Biochemist: The target is an HTH luxR-type domain-containing protein from Pseudomonas: MNIATITAGNWAGSLGRGLAPRELEATLYAANDLTAKEIARLMGITPGAVSKRLDDAKFKLGVRSIRGLVMEAFKRGLIHTFTPDPQQQNSDCEGVFLA

The starting antibody Fv, numbered sequentially along its heavy (HC) and light (LC) chains, is: VH: EVQLQESGPSLVKPSQTLSLTCSVTGDSDDDYEWSWIRKFPGNKLEYMGYIDGDGDIDYHPSLKSRISITRDTSKNQYYLQLNSVTTEDTATYYCARLSDDYWGQGTSVTVSS VL: DIVLTQSPATLSVTPGDSVSLSCRASQSVMSNLHWYQQKSHESPRLLIKYASVLESGIPSRFSGSGSGTDFTLSINSVETEDFGMYFCQQRLGLLRTFGGGTKLEIK

Structural biologist: All structures and binding effects here are computed, and none is measured.

Biochemist: Round one is HC Y32→F/Y50→E. Y32, in CDR-H1, rests against target I45, and Y50, in CDR-H2, against target R41. What happens?

Structural biologist: Predicted affinity is lower, and the complex cannot be modelled reliably. Losing a hydroxyl or exchanging a ring for an acid could each be responsible.

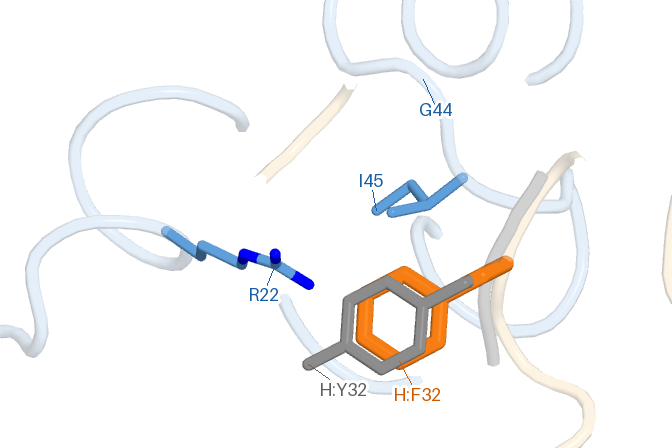
HC Y32→F near target R22, G44 and I45, with the old side chain gray, the new one orange and target residues blue. Here and below, any dashes link polar atoms that lie close in one sampled model; a bond that most other predictions lack is treated as absent in the text.

Biochemist: What about HC D30→Y/LC L94→P? D30 grazes target T46, while the backbone of L94, in CDR-L3, hydrogen-bonds to target R41.

Structural biologist: The pair gives lower predicted affinity and an uncertain pose. Proline may distort the loop, but its effect isn't isolated.

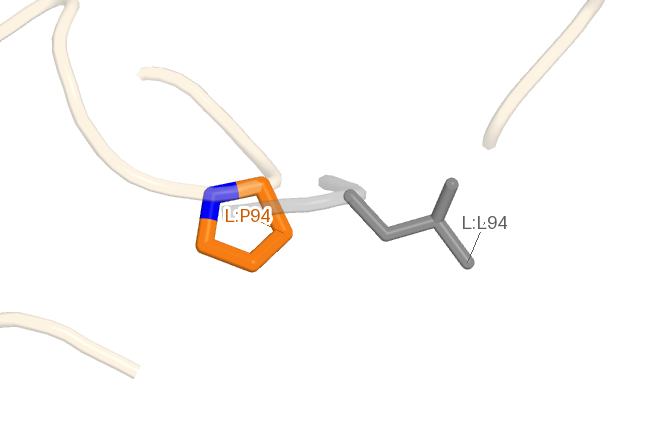
LC L94→P, with no target residue close enough to draw.

Biochemist: HC D52, in CDR-H2, lies against target T46. How does D52→P fare?

Structural biologist: Predicted affinity is lower, with no dependable placement of the binder. Proline's constrained backbone may not suit this loop.

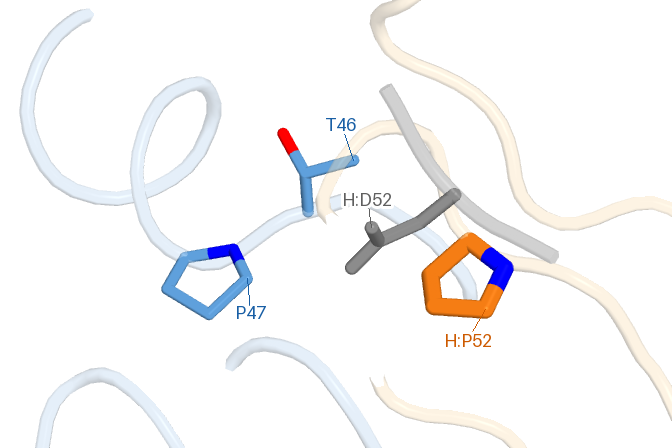
HC D52→P beside target T46 and P47.

Biochemist: HC D100→F alters a CDR-H3 residue that just brushes target R22.

Structural biologist: It comes out lower in predicted affinity, and the pose is unresolved. An acid may suit that arginine's neighborhood better than a bulky ring.

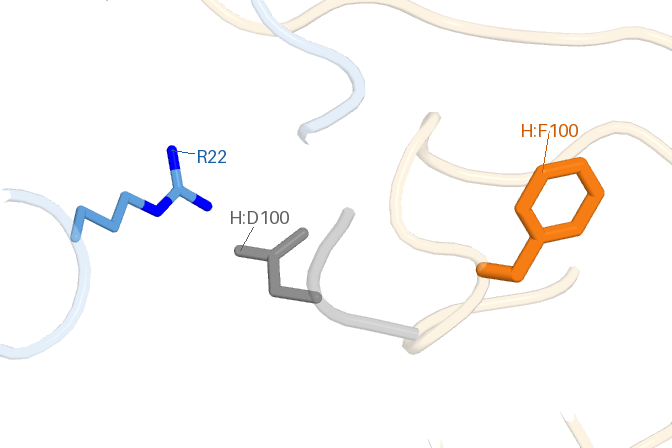
HC D100→F near target R22, with the variant overlaid on the earlier pose.

Biochemist: LC Y50, in CDR-L2, leans on target E25 and hydrogen-bonds to it. What does Y50→N do?

Structural biologist: Predicted affinity is higher, making this the running best. Asparagine keeps a hydrogen bond to E25 and adds one to target Y29. A compact amide probably fits between these polar partners more comfortably.

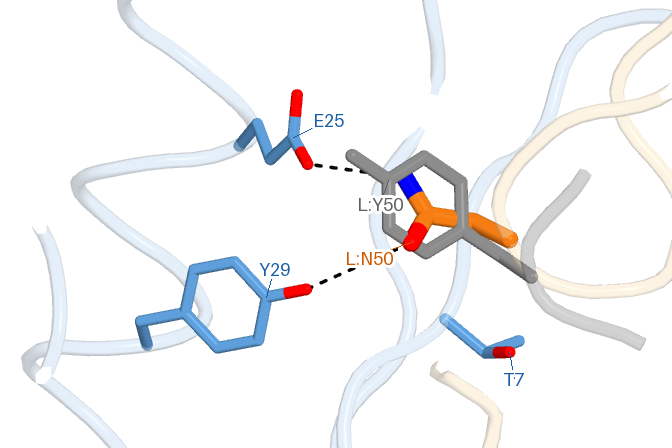
LC Y50→N among target T7, E25 and Y29.

Biochemist: Building on that, take LC L94→R, where leucine's backbone bonds to target R41.

Structural biologist: Predicted affinity is essentially unchanged, so leucine stays. The hydrogen bond persists, as it needs no particular side chain.

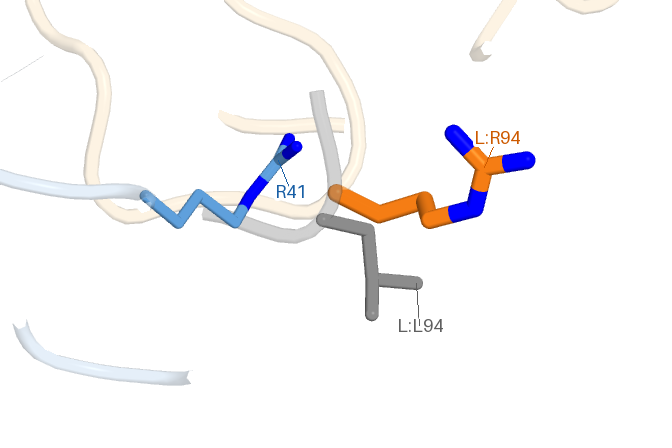
LC L94→R beside target R41.

Biochemist: And HC D30→Y/LC L94→I, at the same light touch on target T46 and backbone bond to target R41?

Structural biologist: Predicted affinity holds level, and neither is kept. Y30 still only skims T46, I94 has no consistent contact, and the backbone of HC S99 gains a bond to target R22. That Y30 is tolerated here casts suspicion on the earlier proline, though the background differs.

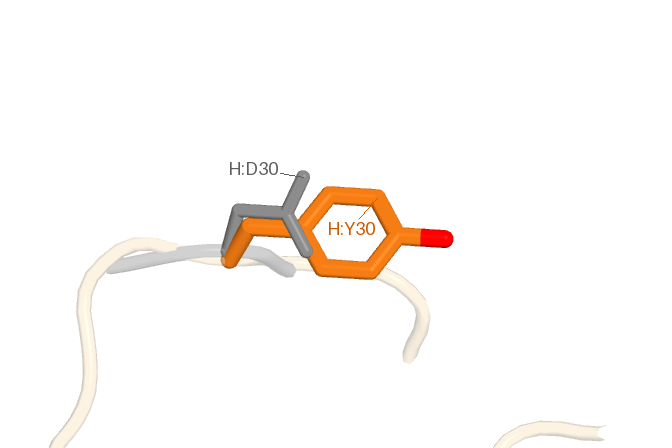
HC D30→Y, with the old binder overlaid on the new pose and no target residue within drawing range.

Biochemist: HC D100→Y puts a hydroxyl-bearing ring at the glancing contact with target R22.

Structural biologist: Predicted affinity is far lower, without a trustworthy pose. Both aromatics fare poorly, suggesting that aspartate's charge or size matters more than its slight contact implies.

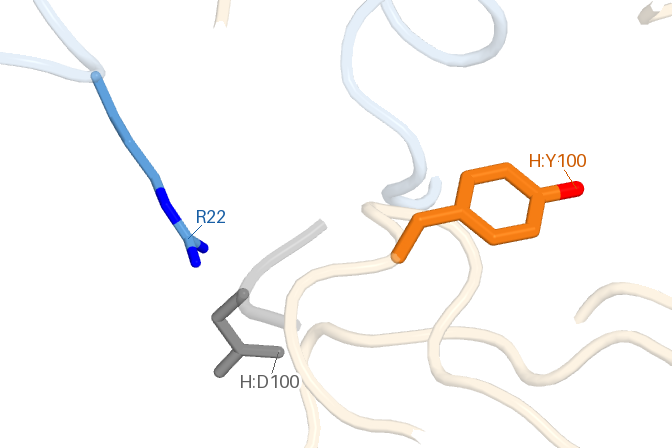
HC D100→Y near target R22, with the variant overlaid on the earlier pose.

Biochemist: Next is HC D58→Y/LC N50→Y. D58, in CDR-H2, forms a salt bridge with target R41, and N50 bonds to target E25 and Y29.

Structural biologist: Predicted affinity is lower and the binding mode unclear. The pair removes a complementary charge and undoes the favorable asparagine, so both may contribute.

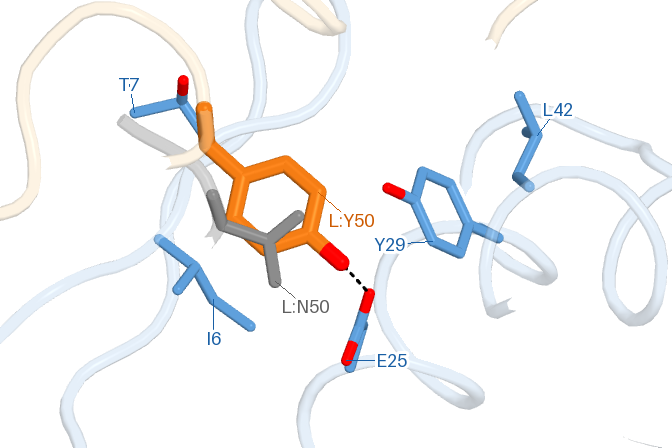
LC N50→Y among target I6, T7, E25, Y29 and L42.

Biochemist: What of HC D54→E/LC V53→D? D54, in CDR-H2, sits against target T46, and V53, in CDR-L2, against target I6.

Structural biologist: Together they give higher predicted affinity and become the running best. E54 hydrogen-bonds to T46 and the backbone of target G48, plausibly through its longer reach. D53 stays against I6 and bonds to both side chain and backbone of target T7, which valine's side chain cannot do. LC S31 and N50 gain bonds to the target backbone at G9 and T7, while LC N32 loses its packing against target L42. The credit can't be divided.

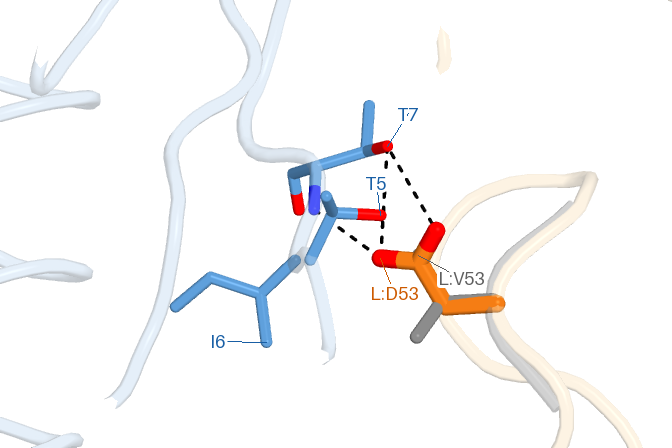
LC V53→D beside target T5, I6 and T7, with the old binder overlaid on the new pose.

Biochemist: HC D30→N removes the charge from that marginal contact with target T46.

Structural biologist: Predicted affinity is about the same, and aspartate remains. Asparagine is just as peripheral, so charge seems unimportant here.

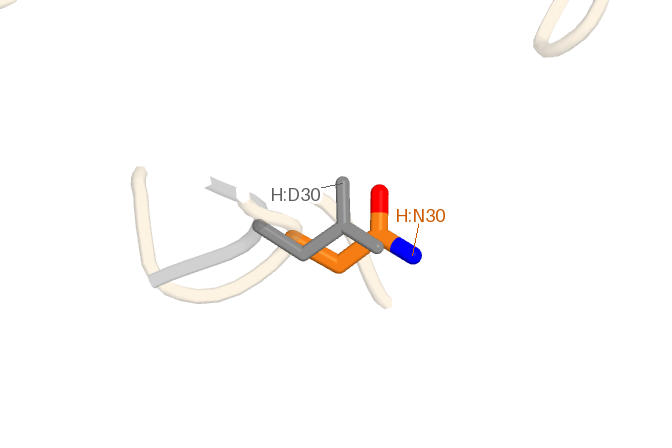
HC D30→N, with no target residue near enough to show.

Biochemist: In CDR-L1, consider LC S31→N/N32→L. S31 bonds to the backbone of target G9, and N32 hardly reaches target Y29 and L42.

Structural biologist: Predicted affinity is higher, and both join the running best. N31 keeps the G9 bond, adds one to target T7 and nestles against target A8 and G9. L32 meets L42, a natural hydrophobic pairing, and LC R91 gains a bond to L42's backbone. These gains apparently outweigh losses, including HC D31's salt bridge to target R53 and HC E33's contact with target I45. Either substitution could be driving the result.

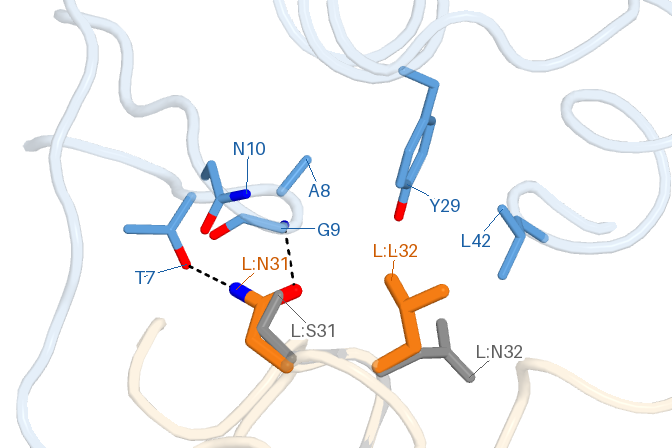
LC S31→N/N32→L among target T7, A8, G9, Y29 and L42.

Biochemist: LC L94 now rests against target R41. What does L94→R do in this setting?

Structural biologist: This time predicted affinity is higher, and it is carried forward. R94 sits near R41, like charge beside like, which doesn't explain the gain. The benefit may be indirect: the D31–R53 bridge and E33–I45 contact return, and HC S99 gains a hydrogen bond to target R22.

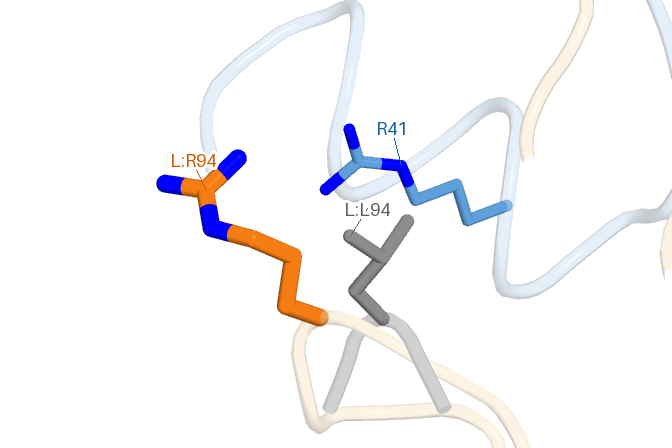
LC L94→R next to target R41.

Biochemist: How about LC S52→T/L92→R? S52, in CDR-L2, skims target T7, and L92, in CDR-L3, lightly touches target L34 and L42.

Structural biologist: The result is far lower predicted affinity. The pose shifts, and neither new residue holds a stable contact. HC E33, HC S99 and LC L32 lose contacts with target I45, M43 and A8, respectively. A charge may be unwelcome beside two leucines, though threonine could share the blame.

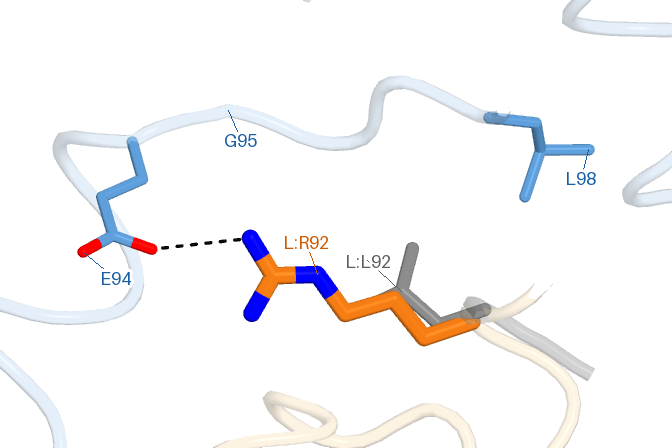
LC L92→R near target E94, G95 and L98, with the old binder overlaid on the new pose.

Biochemist: Then HC D31→S/S99→D. D31, in CDR-H1, bridges to target K52 and R53, touches A49 and pairs backbones with T46. S99, in CDR-H3, bonds to target R22 and the M43 backbone, and lies against G44.

Structural biologist: Predicted affinity is far lower, with no credible pose. Serine cannot form those salt bridges, and aspartate may crowd the target backbone, but the effects are inseparable.

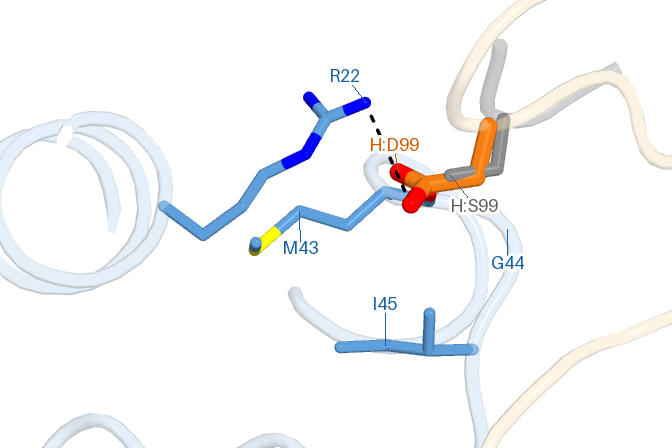
HC S99→D among target R22, M43, G44 and I45.

Biochemist: Which design is best overall?

Structural biologist: The one carrying HC D54→E and LC S31→N/N32→L/Y50→N/V53→D/L94→R. It has a confidently modelled interface and far higher predicted affinity than the start: VH: EVQLQESGPSLVKPSQTLSLTCSVTGDSDDDYEWSWIRKFPGNKLEYMGYIDGEGDIDYHPSLKSRISITRDTSKNQYYLQLNSVTTEDTATYYCARLSDDYWGQGTSVTVSS VL: DIVLTQSPATLSVTPGDSVSLSCRASQSVMNLLHWYQQKSHESPRLLIKNASDLESGIPSRFSGSGSGTDFTLSINSVETEDFGMYFCQQRLGRLRTFGGGTKLEIK

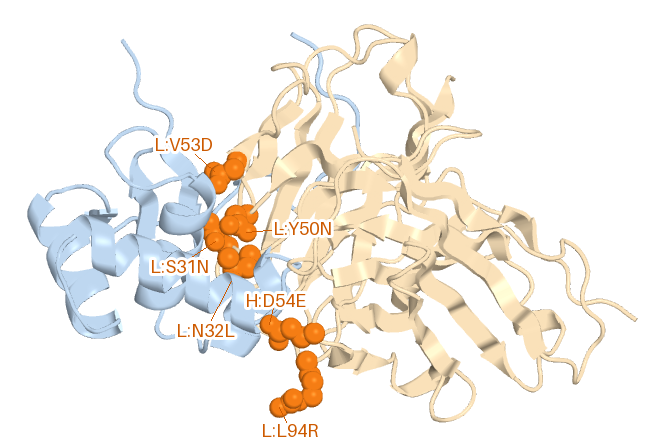
The final complex, with the target pale blue, the binder pale orange and side chains differing from the start as orange spheres.

Biochemist: So what does this target want?

Structural biologist: The predictions favor HC D31, Y32 and E33 along target G44–T46, with an acid at HC 31 facing target K52 and R53. They favor glutamate at HC 54 reaching target T46 and G48, and small, polar HC S99 by target R22.

On the light chain, they favor compact hydrogen-bonding residues, N31, N50 and D53, around target T7, and hydrophobic L32 against target L42. LC R94 helps only in the later background. The LC framework also meets target E25 and the tail around P84–F97, though no round probes those framework residues.

The predictions argue against aromatics at HC 100, proline at HC 52 and tyrosine at LC 50. On evidence from paired substitutions only, they also discourage removing the acids at HC 31 and 58, or placing proline at LC 94 or arginine at LC 92.